Interviewer: What chemical problem does this site pose?

Designer: The target, the ACYPI001714 protein from Aphidomorpha, or possibly one domain of it, presents helices where leucine, isoleucine and methionine lie among lysine, arginine and glutamate. A binder has to cover greasy surface while accommodating the charges beside it. All structures and outcomes here are computed predictions, untested by experiment.

Interviewer: The target sequence is: MPSAIETKNVTRREILDMMNEKEKLEQQLKSLGEVLQSHRVGMDEPLVDDQDFPRNDIDVYQIRLIRNRIICTRNDLKAIMDRIEKSLNAYFTQSNHNEPEQHIHNGHCSLKPDN

The starting design, an 88-residue minibinder, is: MSKKAEEYKERAKGLKEFQSLELLLEASKDEVEEFVEEVIEKGLTVEEAREEIYNFIKEVFGGAPEYQLQELTEWLLIDVRIKLLLKQ

Modelled complex:
């Protein structure tokens, strides 16, 4: 039921899983940026010469693939950040965890919901 | 000016929006983490935290376009909120 739909009961574990996905996307984006930089051509520089033919001094095919993957990865990152924000809002609303009044617990019980 | 800073400036010329975010992460990682911990300790509302984060981002990236400052601010705000969750 809630597989592709926003869930009504958001757990701490689900938020942590989304955080891990966010971190993977960030590392992926960093790696793609370094690969693009190694070609010494950014996201906005023309890939054609002054006669509109593909430049022959660069690997146009690879650069277009890298640029596309960067765009897709950035879009995925924005989507996961939006999901995380909504899940944080839902988590704090459903449980009123915004200000727990007895936070002094000594960490005694690992019997509590641990992951 | 350091050799690293000159390298980042040259790399950033071709990677505008994407590279601004990467430059924040690489050039300011320790300062960003320290700042995030300070914000967490203040017990701010989400909106108060957003304002403090924006001011910090503007100090680091003062020449960047406003929409980039706002995107980086929201990015760090998510990180702050997650870390607050983990401290409960």
């Amino acid at each position: 039921m809630p597989s592709a739909i926003e869930t009504k009961n958001v757990t701490r574990r689900e938020i942590l899983d989304m955080m891990n996905e966010k971190e993977k996307l960030e590392q992926q984006l960093k790696s793609l940026g370094e690969v693009l930089q190694s070609h010494r051509v950014g996201m906005d520089e023309p890939l054609v010469d002054d006669q509109d033919f593909p430049r022959n001094d660069i690997d146009v095919y690879q650069i277009r693939l890298i640029r596309n993957r960067i765009i897709c990865t950035r879009n995925d990152l924005k989507a996961i950040m939006d999901r995380i924000e909504k899940s944080l809002n839902a988590y704090f609303t459903q449980s009123n965890h915004n200000e727990p009044e007895q936070h002094i617990h000594n960490g005694h019980c690992s019997l509590k919901p641990d992951n | 000016m350091s050799k690293k800073a000159e390298e980042y400036k040259e790399r950033a010329k071709g990677l505008k929006e994407f590279q601004s975010l990467e430059l924040l992460l690489e050039a300011s990682k320790d300062e960003v983490e320290e700042f995030v911990e300070e914000v967490i300790e203040k017990g701010l509302t989400v909106e108060e935290a957003r304002e403090e984060i924006y001011n910090f981002i503007k100090e680091v990236f003062g020449g960047a376009p406003e929409y980039q400052l706002q995107e980086l601010t929201e990015w760090l705000l998510i990180d702050v909120r997650i870390k607050l969750l983990l401290k409960q």

What does R81S, in the binder's fourth helix, do?

Designer: Predicted binding is far weaker. The binder's Arg81 lies against target Leu88 and hydrogen bonds to Asn89. Serine is probably too short for either job, and this candidate has no reliable bound arrangement.

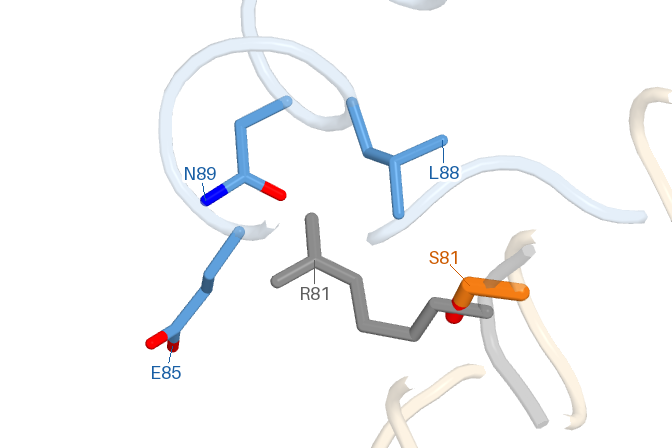
R81S near target Glu85, Leu88 and Asn89, with the old side chain gray, the new one orange and target residues blue. Here and below, any dashes link polar atoms that lie close in one sampled model; the discussion ignores those that don't recur across predictions.

Interviewer: And R81M at the same position?

Designer: That swap is expected to hurt. Methionine could imitate arginine's long stem against target Leu88, but cannot donate a hydrogen bond to Asn89. This is only an inference, since the candidate's placement is uncertain. The starting design remains the parent.

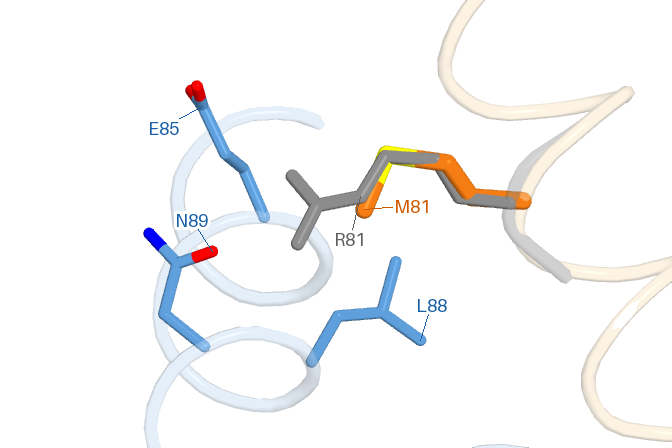
R81M laid onto the parent's pose, beside target Glu85, Leu88 and Asn89.

Interviewer: What about the neighbouring swap, I82F?

Designer: Predicted binding is stronger, and this becomes the parent. Ile82 touches target Met19 and Ile84, whereas Phe82 rests against Ile15, Leu16 and Met19. The broad ring seems to cover that hydrophobic patch better. The binder also shifts, separating its Trp75, Leu85 and Leu86 from target Leu77, Phe92 and Leu16, respectively.

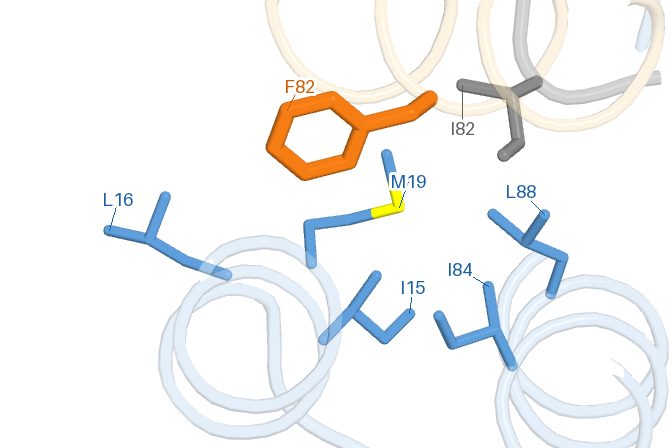
I82F among target Ile15, Leu16, Met19, Ile84 and Leu88.

Interviewer: How does R11N fare in the binder's first helix?

Designer: It is expected to make little difference. The pose moves, but neither arginine nor asparagine keeps a steady contact with the target, so the parent stays.

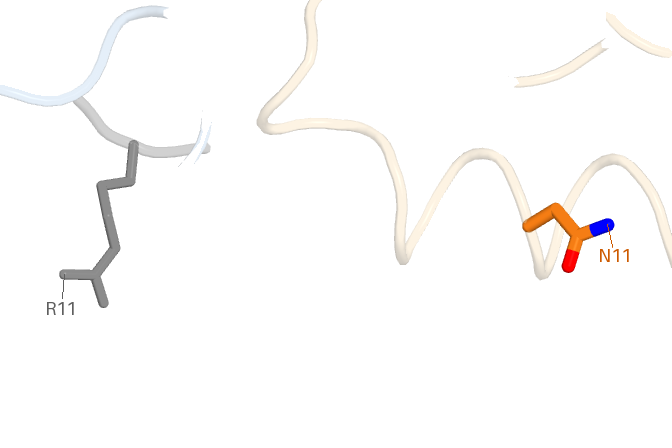
R11N with the parent laid onto the new pose and no target residue close enough to draw.

Interviewer: And E7A, in that same helix?

Designer: Predicted binding is essentially unchanged. The swap removes a negative charge where neither side chain engages the target, and it is not kept.

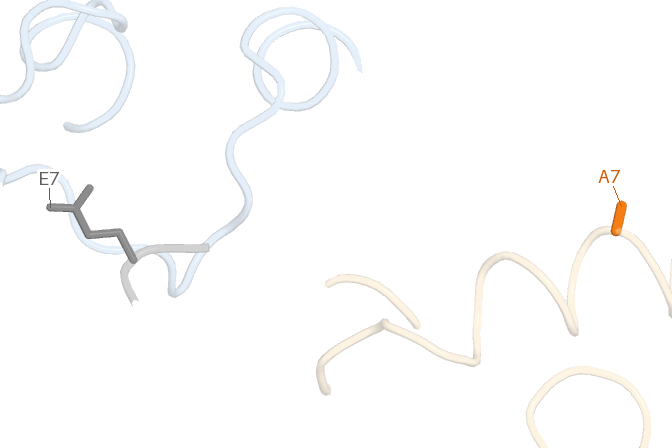
E7A with the parent overlaid on the new pose and no target residue nearby.

Interviewer: Back on the fourth helix, what happens with L85M?

Designer: It is expected to help, and it joins I82F in the parent. Met85 keeps leucine's contacts with target Arg12, Ile15 and Tyr91, and regains a backbone hydrogen bond to Arg12 seen in the starting design. Its flexible, unbranched side chain may let the helix settle more comfortably. As the pose shifts, binder Phe18 also meets target Met43.

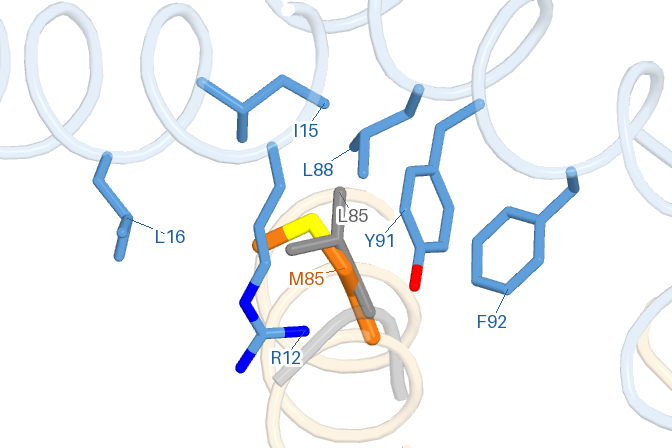
L85M among target Arg12, Ile15, Leu16, Leu88, Tyr91 and Phe92.

Interviewer: What does G43L do in a binder loop?

Designer: Predicted binding stays about level, so glycine remains. Neither residue holds onto the target. The binder moves, losing the contact from its Phe18 to target Met43 and the salt bridge from its Asp79 to target Lys22, at no evident net cost.

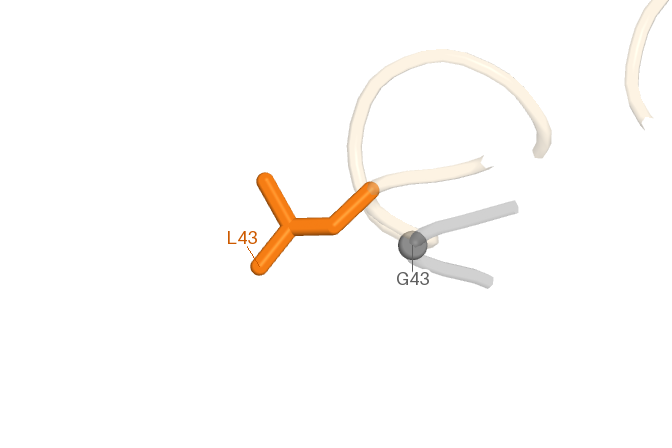
G43L with the parent laid onto the new pose and no target residue within drawing range.

Interviewer: How about E74Y on the fourth helix?

Designer: It is expected neither to help nor to hurt. Binder Glu74 sits near the like charge of target Glu85, while tyrosine leans on Glu85 and hydrogen bonds to Asp82. In the shifted pose, binder Phe18 and Met85 reach target Leu29 and Leu88, respectively, and binder Arg81 forms a salt bridge with target Glu99. These attractive contacts don't explain the flat outcome, and the parent stands.

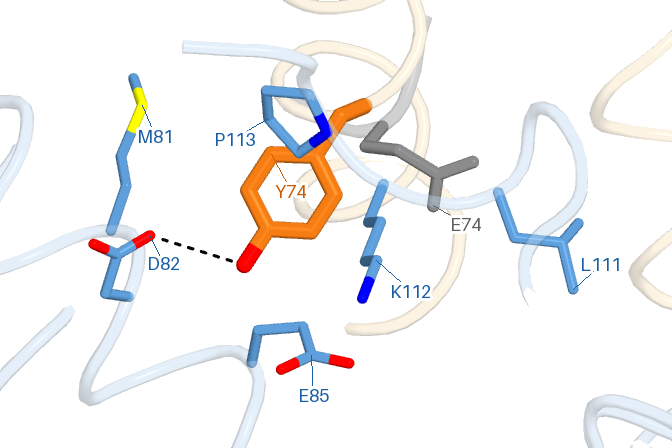
E74Y with nearby target residues including Met81, Asp82 and Glu85.

Interviewer: And the loop swap E17D?

Designer: Predicted binding is much the same. Aspartate keeps the charge on a shorter side chain, and neither version makes a lasting target contact in this comparison. Glu17 stays.

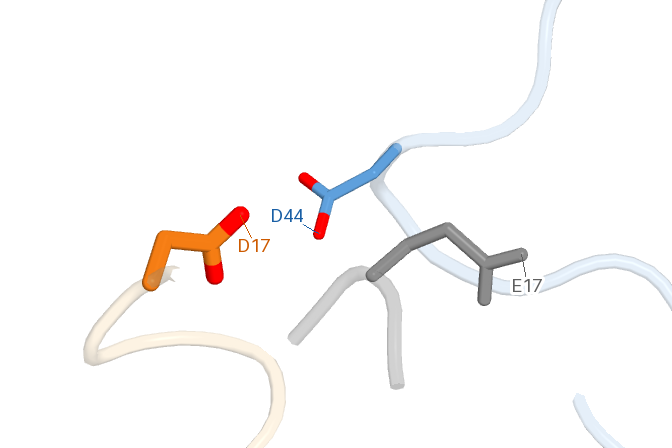
E17D near target Asp44, with the parent laid onto the new pose.

Interviewer: What comes of M85G?

Designer: It is expected to hurt badly, so Met85 stays. The packing against target Arg12, Ile15 and Tyr91 disappears along with the backbone hydrogen bond, and glycine merely grazes Phe92. It probably leaves that surface uncovered and may loosen the helix. New contacts in the shifted pose, including binder Ile78 with target Ile84 and binder Leu86 with target Arg12, do not compensate.

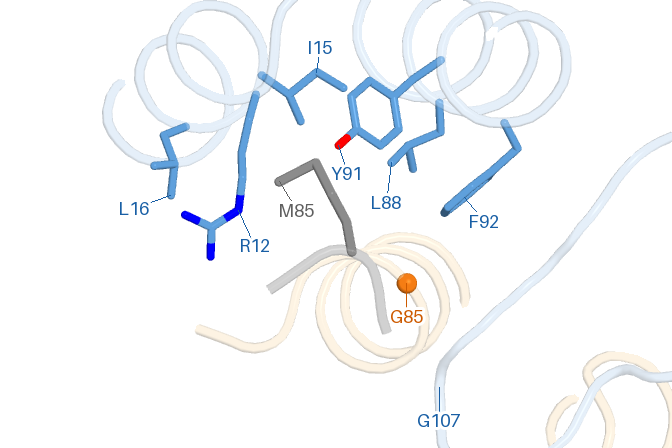
M85G with target residues including Arg12, Ile15, Tyr91 and Phe92.

Interviewer: How does R81H compare with the parent?

Designer: Predicted binding is much weaker, and the swap is dropped. In this parent, Arg81 lies along target Leu88 and Phe92 and hydrogen bonds to Asn89. With histidine, no dependable pose emerges. Its short, mostly neutral ring presumably cannot replace arginine's reach and charged tip.

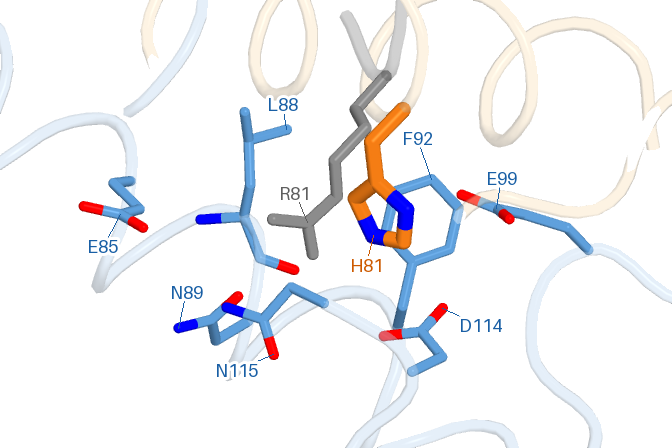
R81H laid onto the parent's pose, near target residues including Leu88, Asn89 and Phe92.

Interviewer: What about L86I, near that helix's end?

Designer: Little change in binding is expected. Both side chains only brush target Arg12 and Leu16, so moving the branch point probably matters little. The parent keeps leucine.

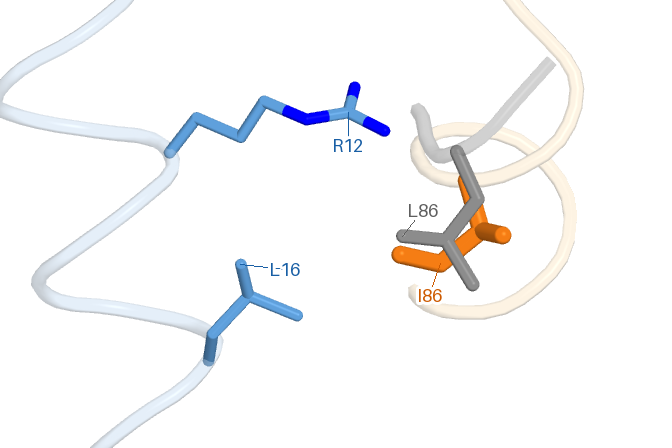
L86I beside target Arg12 and Leu16.

Interviewer: And F82H?

Designer: This candidate has weaker predicted binding. Histidine still touches target Met19 but loses phenylalanine's contacts with Ile15 and Leu16. A smaller, polar ring apparently suits this greasy patch less well, so Phe82 stays.

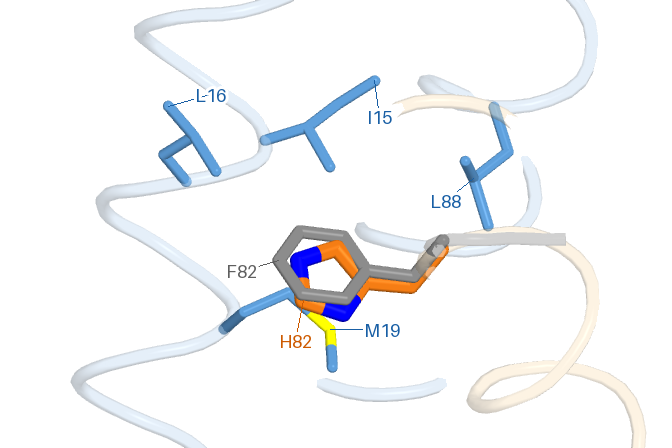
F82H among target Ile15, Leu16, Met19 and Leu88.

Interviewer: What does G14Q do in the first helix?

Designer: It leaves predicted binding about where it was. Neither residue contacts the target consistently, although elsewhere binder Trp75 gains contact with target Lys22. The swap is not carried forward.

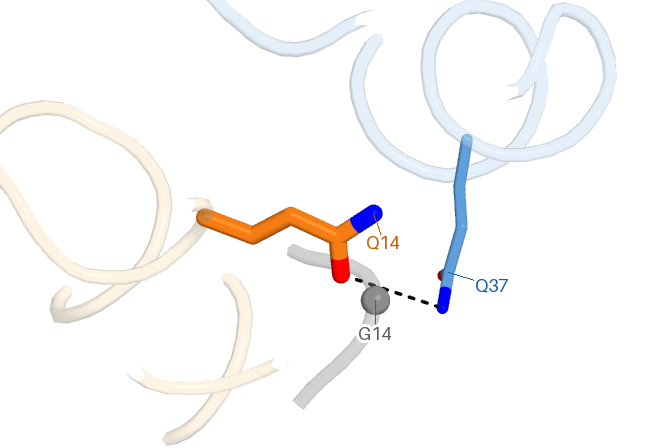
G14Q near target Gln37, with the parent laid onto the new pose.

Interviewer: How does the loop swap F18L fare?

Designer: It is expected to be roughly neutral, and the parent is retained. Phe18 rests on target Met43 and Ile70, while leucine finds no steady partner. The pose shifts so that binder Met85 meets target Leu88 and binder Leu86 makes a backbone hydrogen bond to target Arg12. Those gains may offset the loss, or the loop contacts may contribute little.

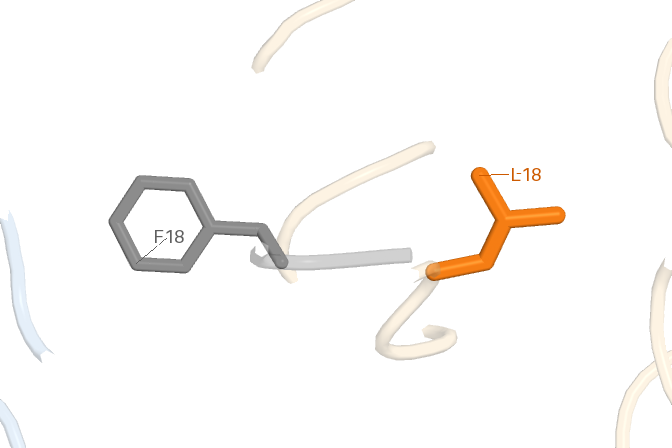
F18L with the parent overlaid on the new pose and no target residue close enough to show.

Interviewer: And W75N, on the fourth helix?

Designer: Predicted binding is stronger, making this the new parent. Trp75 lies against target Met81. Asparagine keeps that contact and adds hydrogen bonds to target Lys22 and Glu26. A small amide that both accepts and donates hydrogen bonds plausibly suits this charged pair better than a bulky ring. The binder shifts too, and its Phe18 leaves target Ile70.

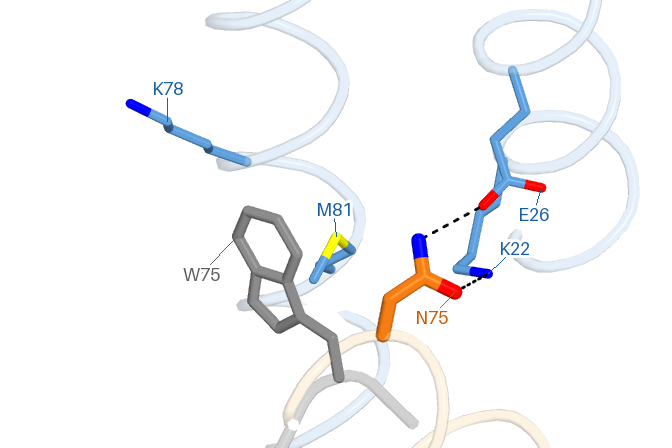
W75N among target Lys22, Glu26, Lys78 and Met81.

Interviewer: Which candidate comes out best overall?

Designer: I82F/L85M/W75N, whose predicted binding is far stronger than the starting design's and whose interface is modelled with confidence. Its sequence is: MSKKAEEYKERAKGLKEFQSLELLLEASKDEVEEFVEEVIEKGLTVEEAREEIYNFIKEVFGGAPEYQLQELTENLLIDVRFKLMLKQ

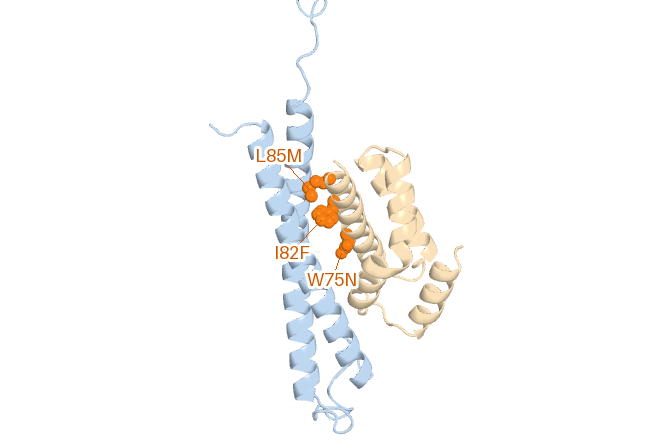
The whole final complex, with the target pale blue, the binder pale orange and side chains that differ from the start as orange spheres.

Interviewer: So what does this target want from a binder?

Designer: The predictions favor an interface carried by the binder's fourth helix. They prefer a hydrophobic ring at position 82 for target Ile15, Leu16 and Met19, and a long, flexible, nonpolar side chain at 85 for target Arg12, Ile15 and Tyr91. Arginine at 81 suits target Leu88 and Asn89, while a small amide at 75 suits target Lys22 and Glu26.

In the final model, binder Ile78 also covers target Met19, Lys22 and Met81, binder Glu71 forms salt bridges with target Arg74 and Lys78, and binder Asp79 pairs with target Lys22, though no swap tests those positions.

The predictions argue against serine, methionine or histidine at binder position 81, a polar ring at 82, and glycine at 85. The swaps in the first helix, in the loops and at 74 and 86 leave predicted binding about level, even when they add contacts.